# A nanobody against the N-terminal region of an ArsR regulator

The site on this target, an ArsR family transcriptional regulator from Thermoprotei, poses a mixed chemical problem. An N-terminal loop presents a tryptophan next to an arginine, and the helix that follows sets leucines, valines and a methionine among glutamates. A binder has to cover the nonpolar surface while leaving charges and backbone polar groups with either water or a partner.

Target sequence: MRATWRSLPLHVVILELVEMKGGSLTDRELYESVRAVYDISYTEMLKALMKLELQGKLKVSTAKEGTLIVELLQNK

Starting nanobody (VHH): QVQLVESGGGLVQAGGSLRLSCAASRRTSSIIQTAWFRQAPGKEREFVAKIYRILGTTTYGDSVKGRFTISRDNAEYLVYLQMDSLKPEDTAVYYCAAGVIILDGNILSFKEYWGQGTQVTVSS

Numbering runs sequentially along each chain and does not follow an antibody scheme. All structures and effects described here come from computation, and none has been checked by experiment.

In the starting design, target W5 lies among binder Q33, A35, F37, A97 and E112. In CDR2, binder R53 forms salt bridges with target E16 and E19, while its neighbours cover target V12 and L15. CDR3 extends over target L8, V13, L17, M20 and V37. Each mutant is made from the working design, meaning the best so far, and is compared with it.

## The target's N-terminal loop and the CDR1 rim

E112L, in CDR3, is expected to reduce affinity. The original glutamate rests against target A3 and W5 and hydrogen-bonds to the tryptophan. Leucine's side chain cannot make that bond, which may explain the loss. The mutant has no reliably predicted binding geometry, so its new contacts are unknown, and E112 stays.

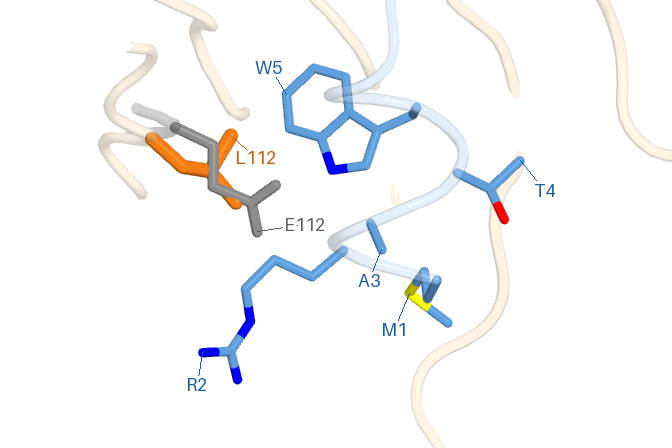
Binder E112L beside target A3, T4 and W5, with the old side chain in gray, the new one in orange and target residues in blue. Only one of the repeated predictions is pictured each time, with dashes for its possible hydrogen bonds; the text goes by what most predictions agree on, which may be fewer bonds.

S29R, in CDR1, leaves computed binding about the same. Serine only grazes target E16, E19 and M20, and arginine remains just as marginal to the glutamates despite its complementary charge. Elsewhere, binder Q33 gains a hydrogen bond to the target W5 backbone and binder E112 a salt bridge with target R6, without a net benefit. S29 is retained.

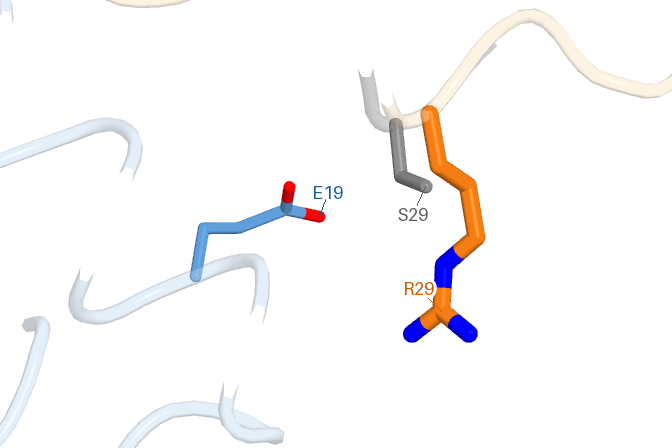
Binder S29R near target E19.

With F110N, in CDR3, there is no clear predicted gain or loss. Phenylalanine touches target L8, V13 and V37. Asparagine keeps only L8 of these, but its backbone hydrogen-bonds to target R6. Other contacts shift too: binder K50 bonds to the target W5 backbone, and binder I101 meets target L8 as binder I32 leaves it. These changes may offset the missing ring. The working design keeps F110.

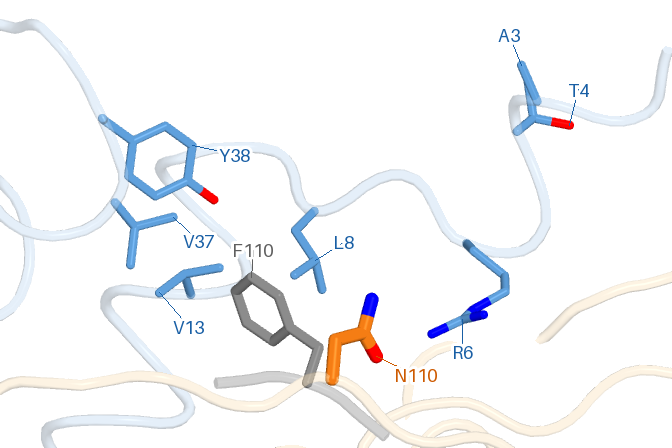
Binder F110N with target residues including R6, L8, V13 and V37.

## The helical face

I101T, also in CDR3, ranks level with the working design. Threonine is smaller and more polar than isoleucine, yet it contacts the same target residues, E16 and M20. Nearby, binder I32 picks up target V12 and V13 and binder L103 reaches target L17, while binder I54 loses target E16. The surrounding side chains seem to accommodate the replacement, which is not carried forward.

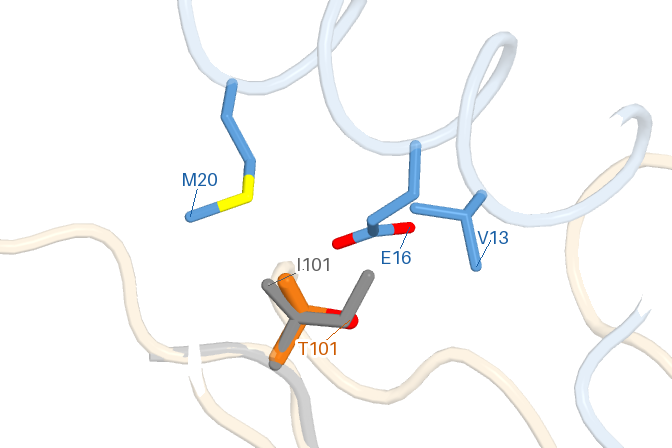
Binder I101T facing target V13, E16 and M20.

I101V makes little difference to predicted affinity. Valine preserves the contacts with target E16 and M20, and binder I32 and L103 make the same gains as with threonine, although the hydrogen bond from binder E112 to target W5 disappears. A shorter branched side chain thus appears tolerable here, with or without a hydroxyl, but offers no advantage. The working design is unchanged.

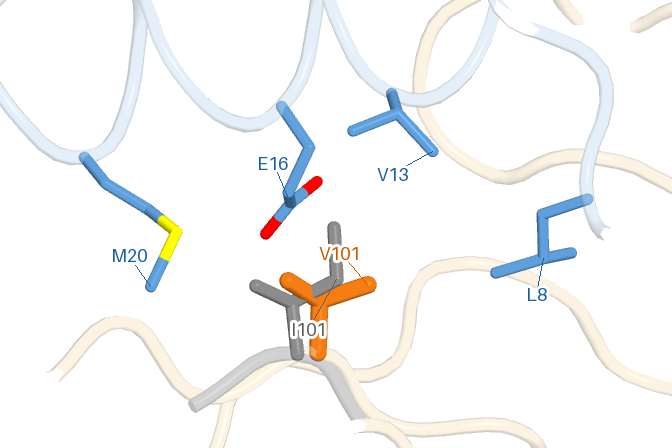
Binder I101V alongside target L8, V13, E16 and M20.

L108P, in CDR3, is predicted to boost binding and becomes part of the working design. Leucine lies against target L17 and V37, whereas proline sits against target S33 and V37, and binder L103 takes over the contact with L17. Binder Q33 and K50 also gain hydrogen bonds to the backbone of target W5 and T4, respectively. Proline restricts backbone motion, so it may favor a loop shape that suits this surface, though that effect cannot be separated from the new contacts.

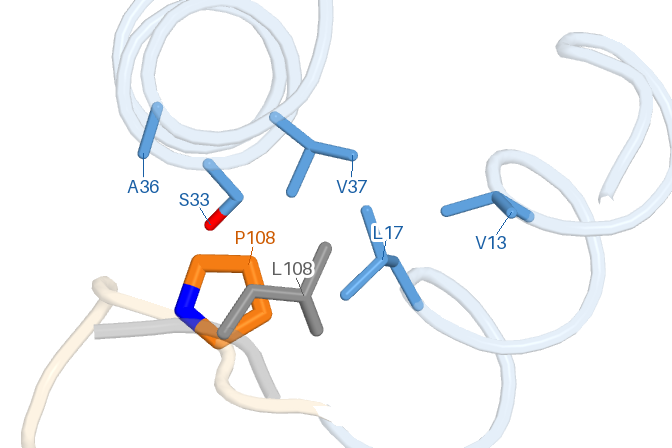
Binder L108P with target L17, S33, A36 and V37.

I32N, in CDR1, brings a predicted loss. Isoleucine spans target L8 and E16, while asparagine touches only E16. Binder I101 shifts from target M20 to L8 and E16, and binder L55 gains target H11, but the hydrogen bonds from binder Q33 to the target W5 backbone and from binder N106 to target K21 are lost. A small polar amide is probably poor cover for the target's leucine, and I32 stays.

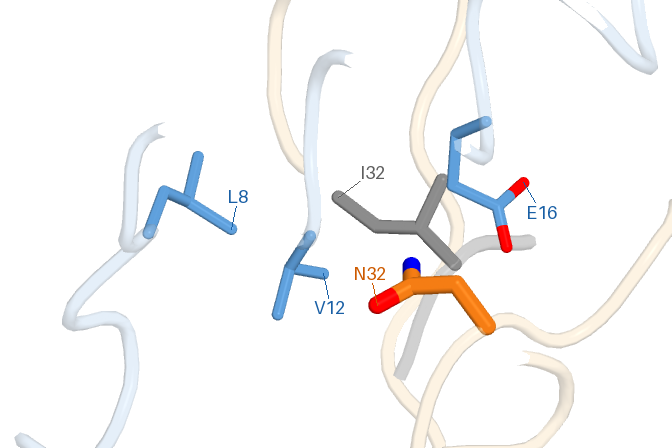
Binder I32N near target L8, V12 and E16.

Computed binding goes up with I101M. In the working design that carries P108, isoleucine contacts only target M20, whereas methionine touches target E16, L17 and M20. Its longer, unbranched chain can plausibly bend along the helix to reach L17, which neither threonine nor valine reached in the starting background. M101 joins P108 in the working design.

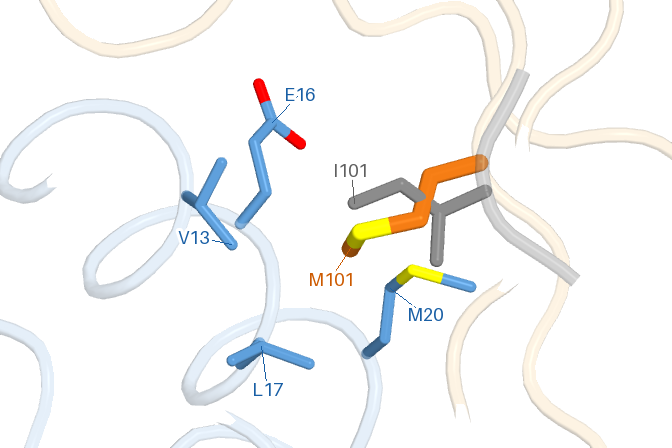
Binder I101M against target V13, E16, L17 and M20.

## The periphery of the interface

L55Y, in CDR2, is expected to leave affinity roughly unchanged. Tyrosine retains leucine's contacts with target L15 and K57 and extends to target N75, while binder K50 gains a hydrogen bond to the target W5 backbone. There appears to be room for a ring, but touching more of the target does not by itself improve the prediction. L55 is kept.

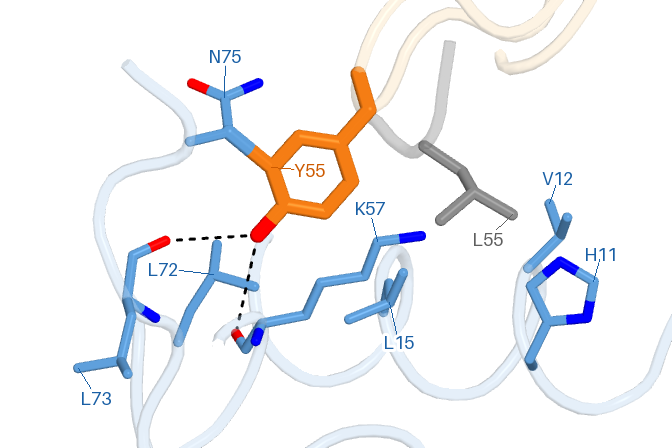
Binder L55Y among target residues including L15, K57 and N75.

S30D, in CDR1, has no appreciable effect on computed binding. Serine and aspartate alike only brush target M20. The added charge probably stays in water, where it neither finds a partner nor pays much for burial. The replacement is not adopted.

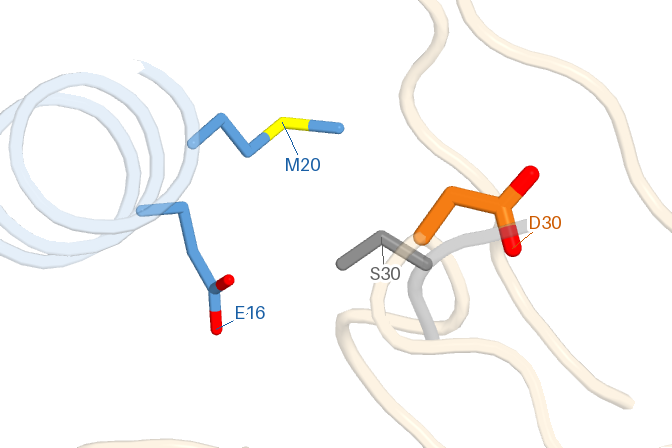
Binder S30D near target E16 and M20.

K111M, in CDR3, gives a large predicted loss. Lysine has no persistent contact with the target, and the mutant cannot be placed on the target with confidence, so the contacts do not explain the result. One possibility is that a charged, water-exposed side chain helps maintain the loop between binder F110 and E112, which both touch the target. K111 stays.

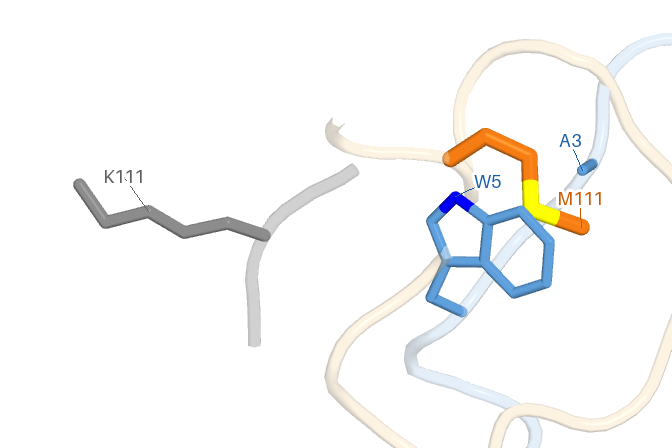
Binder K111M laid onto the earlier design's pose, with target A3 and W5.

K111R ranks about even with the working design. Like lysine, arginine makes no lasting contact with the target. Set beside the methionine mutant, this suggests that positive charge, or at least strong polarity, matters here more than exact shape. The working design retains lysine.

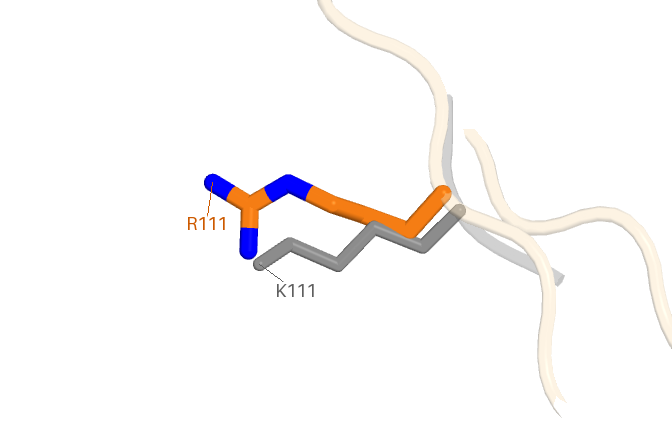
Binder K111R, with no target residue close enough to be drawn.

## Around target V12 and E16

Y52R, in CDR2, is predicted to diminish binding. Tyrosine covers target P9 and V12. Arginine keeps V12 and hydrogen-bonds to the target S7 backbone but gives up P9, while binder F110 gains target V13. The new bond may not repay the cost of bringing a charge against this nonpolar patch. Y52 remains.

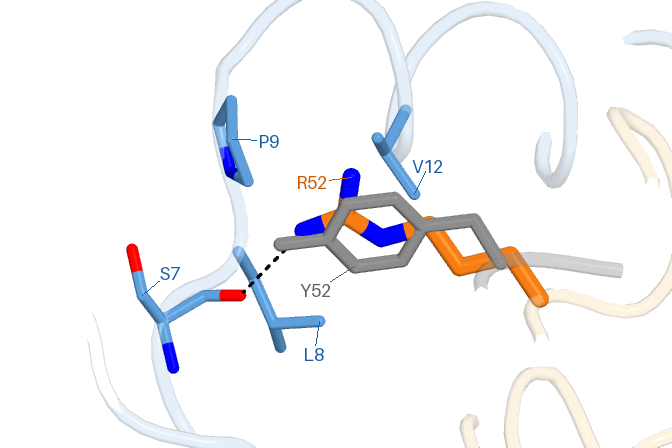
Binder Y52R beside target S7, L8, P9 and V12.

With M101H, computed binding goes down sharply. Methionine lies along target E16, L17 and M20, while the histidine mutant yields no dependable model of the complex from which to read contacts. Polarity alone is an unlikely cause, since threonine is tolerated in the starting background. A rigid, polar ring may simply fit badly where flexible or compact side chains can settle. M101 is kept.

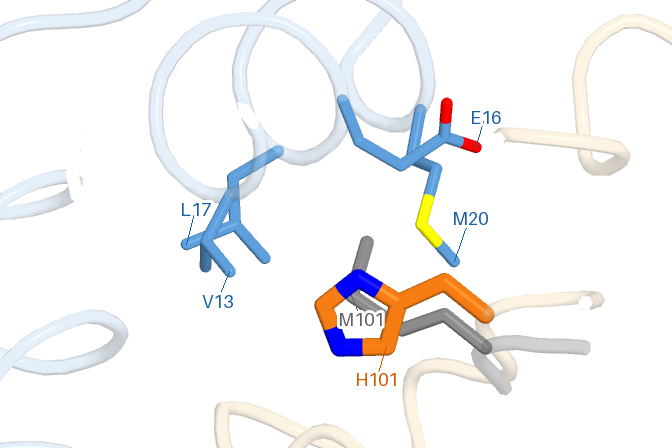
Binder M101H with target V13, E16, L17 and M20.

I32H ranks lower than the working design and is set aside. Histidine touches target L8 and E16 just as isoleucine does, so the identity of the partners does not account for the difference. Together with the asparagine mutant, it suggests that this CDR1 position prefers an aliphatic surface next to target L8.

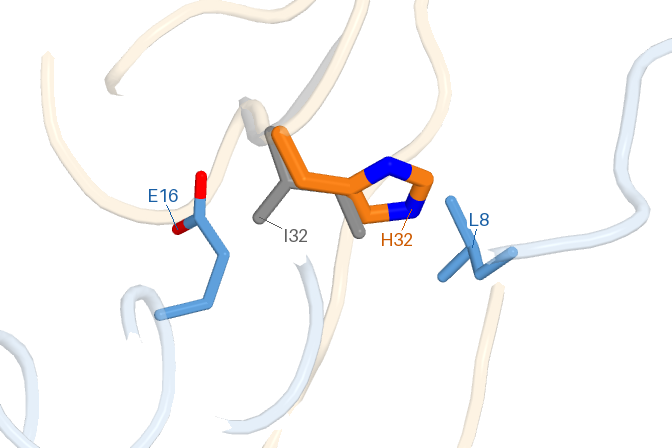
Binder I32H next to target L8 and E16.

Predicted affinity holds about steady with Y52V. Valine keeps tyrosine's contact with target V12 and loses the one with target P9. Neither the ring nor the P9 contact therefore seems essential, and the arginine mutant's loss more likely reflects its charge or shape. With no gain from valine, tyrosine stays.

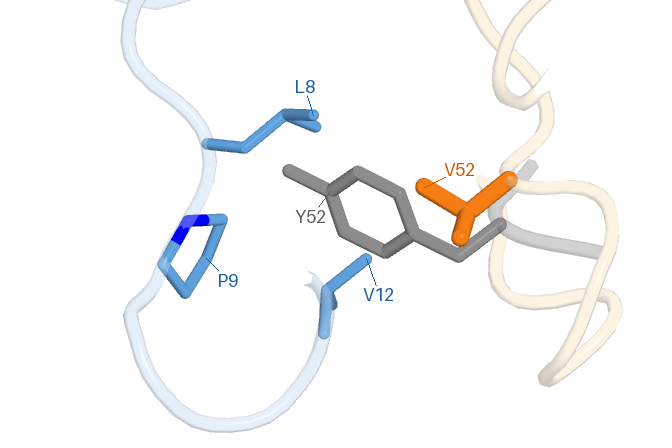
Binder Y52V near target L8, P9 and V12.

## Target W5 and the acidic patch

E112M is expected to reduce affinity. Methionine still lies against target W5 but lacks glutamate's hydrogen bond to it, and a new contact between binder F110 and target V13 does not compensate. Both nonpolar replacements at 112 rank lower, which points to a role for the carboxylate. The hydrogen bond may be only part of that role, since the I101V mutant loses it without penalty. Attraction to nearby target R6 could also contribute. E112 is retained.

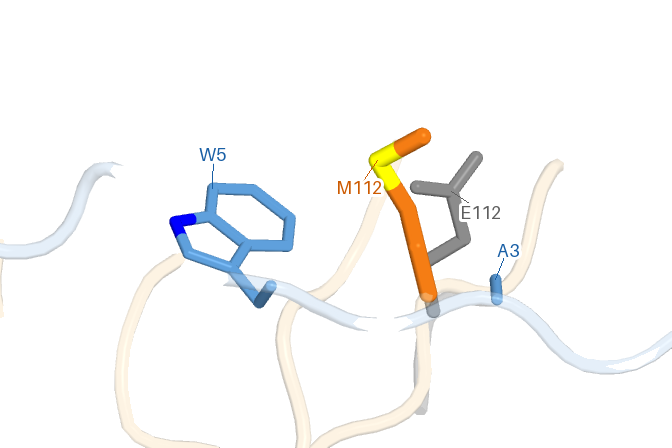
Binder E112M beside target A3 and W5.

For I32R, computed binding goes down. Isoleucine's contact with target L8 disappears, and arginine instead lies against target E16 and M20 and forms salt bridges with target E16 and E19. Binder R53, however, loses its own bridges to those glutamates, and binder L103 loses target L17. The new charge appears merely to displace an existing partner while sacrificing nonpolar contact, even though binder Y52 now touches target L8. I32 stays.

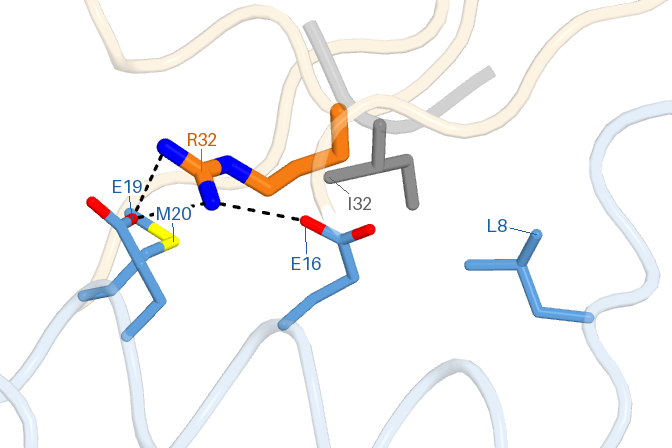
Binder I32R with target L8, E16, E19 and M20.

G99M, in CDR3, is expected to enhance affinity and enters the working design. Glycine, with no side chain, scarcely reaches target W5. Methionine contacts target W5, R6 and L8, with no contacts lost elsewhere. It probably fills unused space against the N-terminal loop and extends the nonpolar cover around the tryptophan.

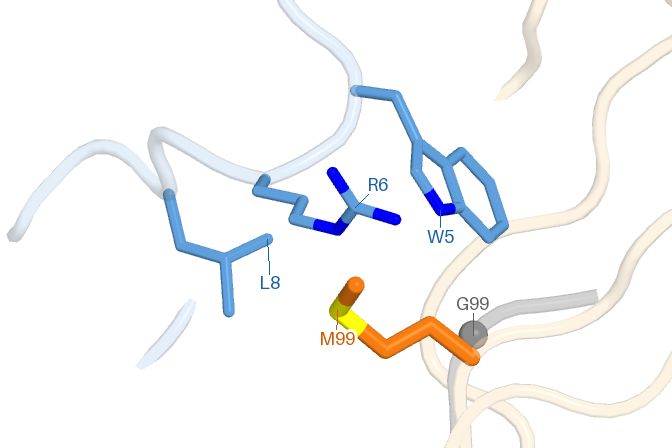
Binder G99M facing target W5, R6 and L8.

## The interface as a whole

The best design overall is L108P/I101M/G99M. It ranks far higher than the starting nanobody, and its interface is predicted with moderate confidence.

Final sequence: QVQLVESGGGLVQAGGSLRLSCAASRRTSSIIQTAWFRQAPGKEREFVAKIYRILGTTTYGDSVKGRFTISRDNAEYLVYLQMDSLKPEDTAVYYCAAMVMILDGNIPSFKEYWGQGTQVTVSS

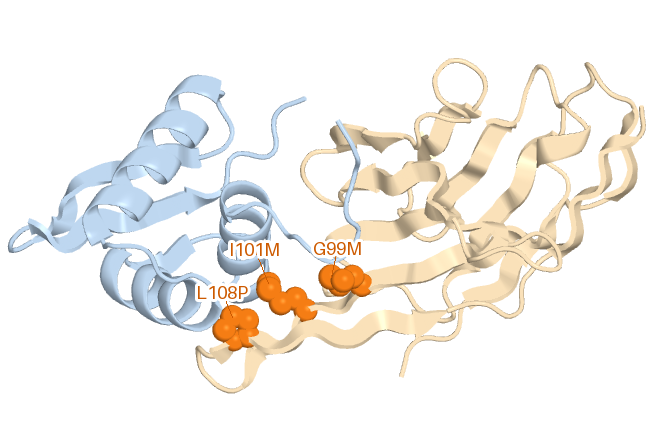
The whole final complex, with the target in pale blue, the binder in pale orange and the side chains that differ from the start as orange spheres.

The predictions favor a binder that encloses target W5 and continues its nonpolar cover along the helices. Binder Q33, A35, F37, A97, M99 and E112 surround the tryptophan, with binder Q33 and K50 hydrogen-bonding to the loop's backbone. On the helices, binder R53 pairs with target E16 and E19, binder M101 and L103 cover target L17 and M20, and binder N106 hydrogen-bonds to target K21, E32 and S33. Many of these positions are never varied, so their importance is inferred from the modelled structure alone.

Among the binder positions that are varied, the predictions favor flexible methionines at 99 and 101, proline at 108, aliphatic isoleucine at 32 and glutamate at 112. Position 52 accepts tyrosine or valine against target V12, and position 111 accepts lysine or arginine, apparently for an indirect reason. Positions 29, 30, 55 and 110 tolerate the replacements tried without benefiting from them.

The replacements to avoid, by these predictions, are polar or charged side chains at 32, arginine at 52, histidine at 101, and nonpolar substitutes for the charges at 111 and 112. Extra positive charge near the target's already paired glutamates brings no predicted gain. The favored changes instead improve how CDR3 fits the target while leaving the existing charge pairs in place.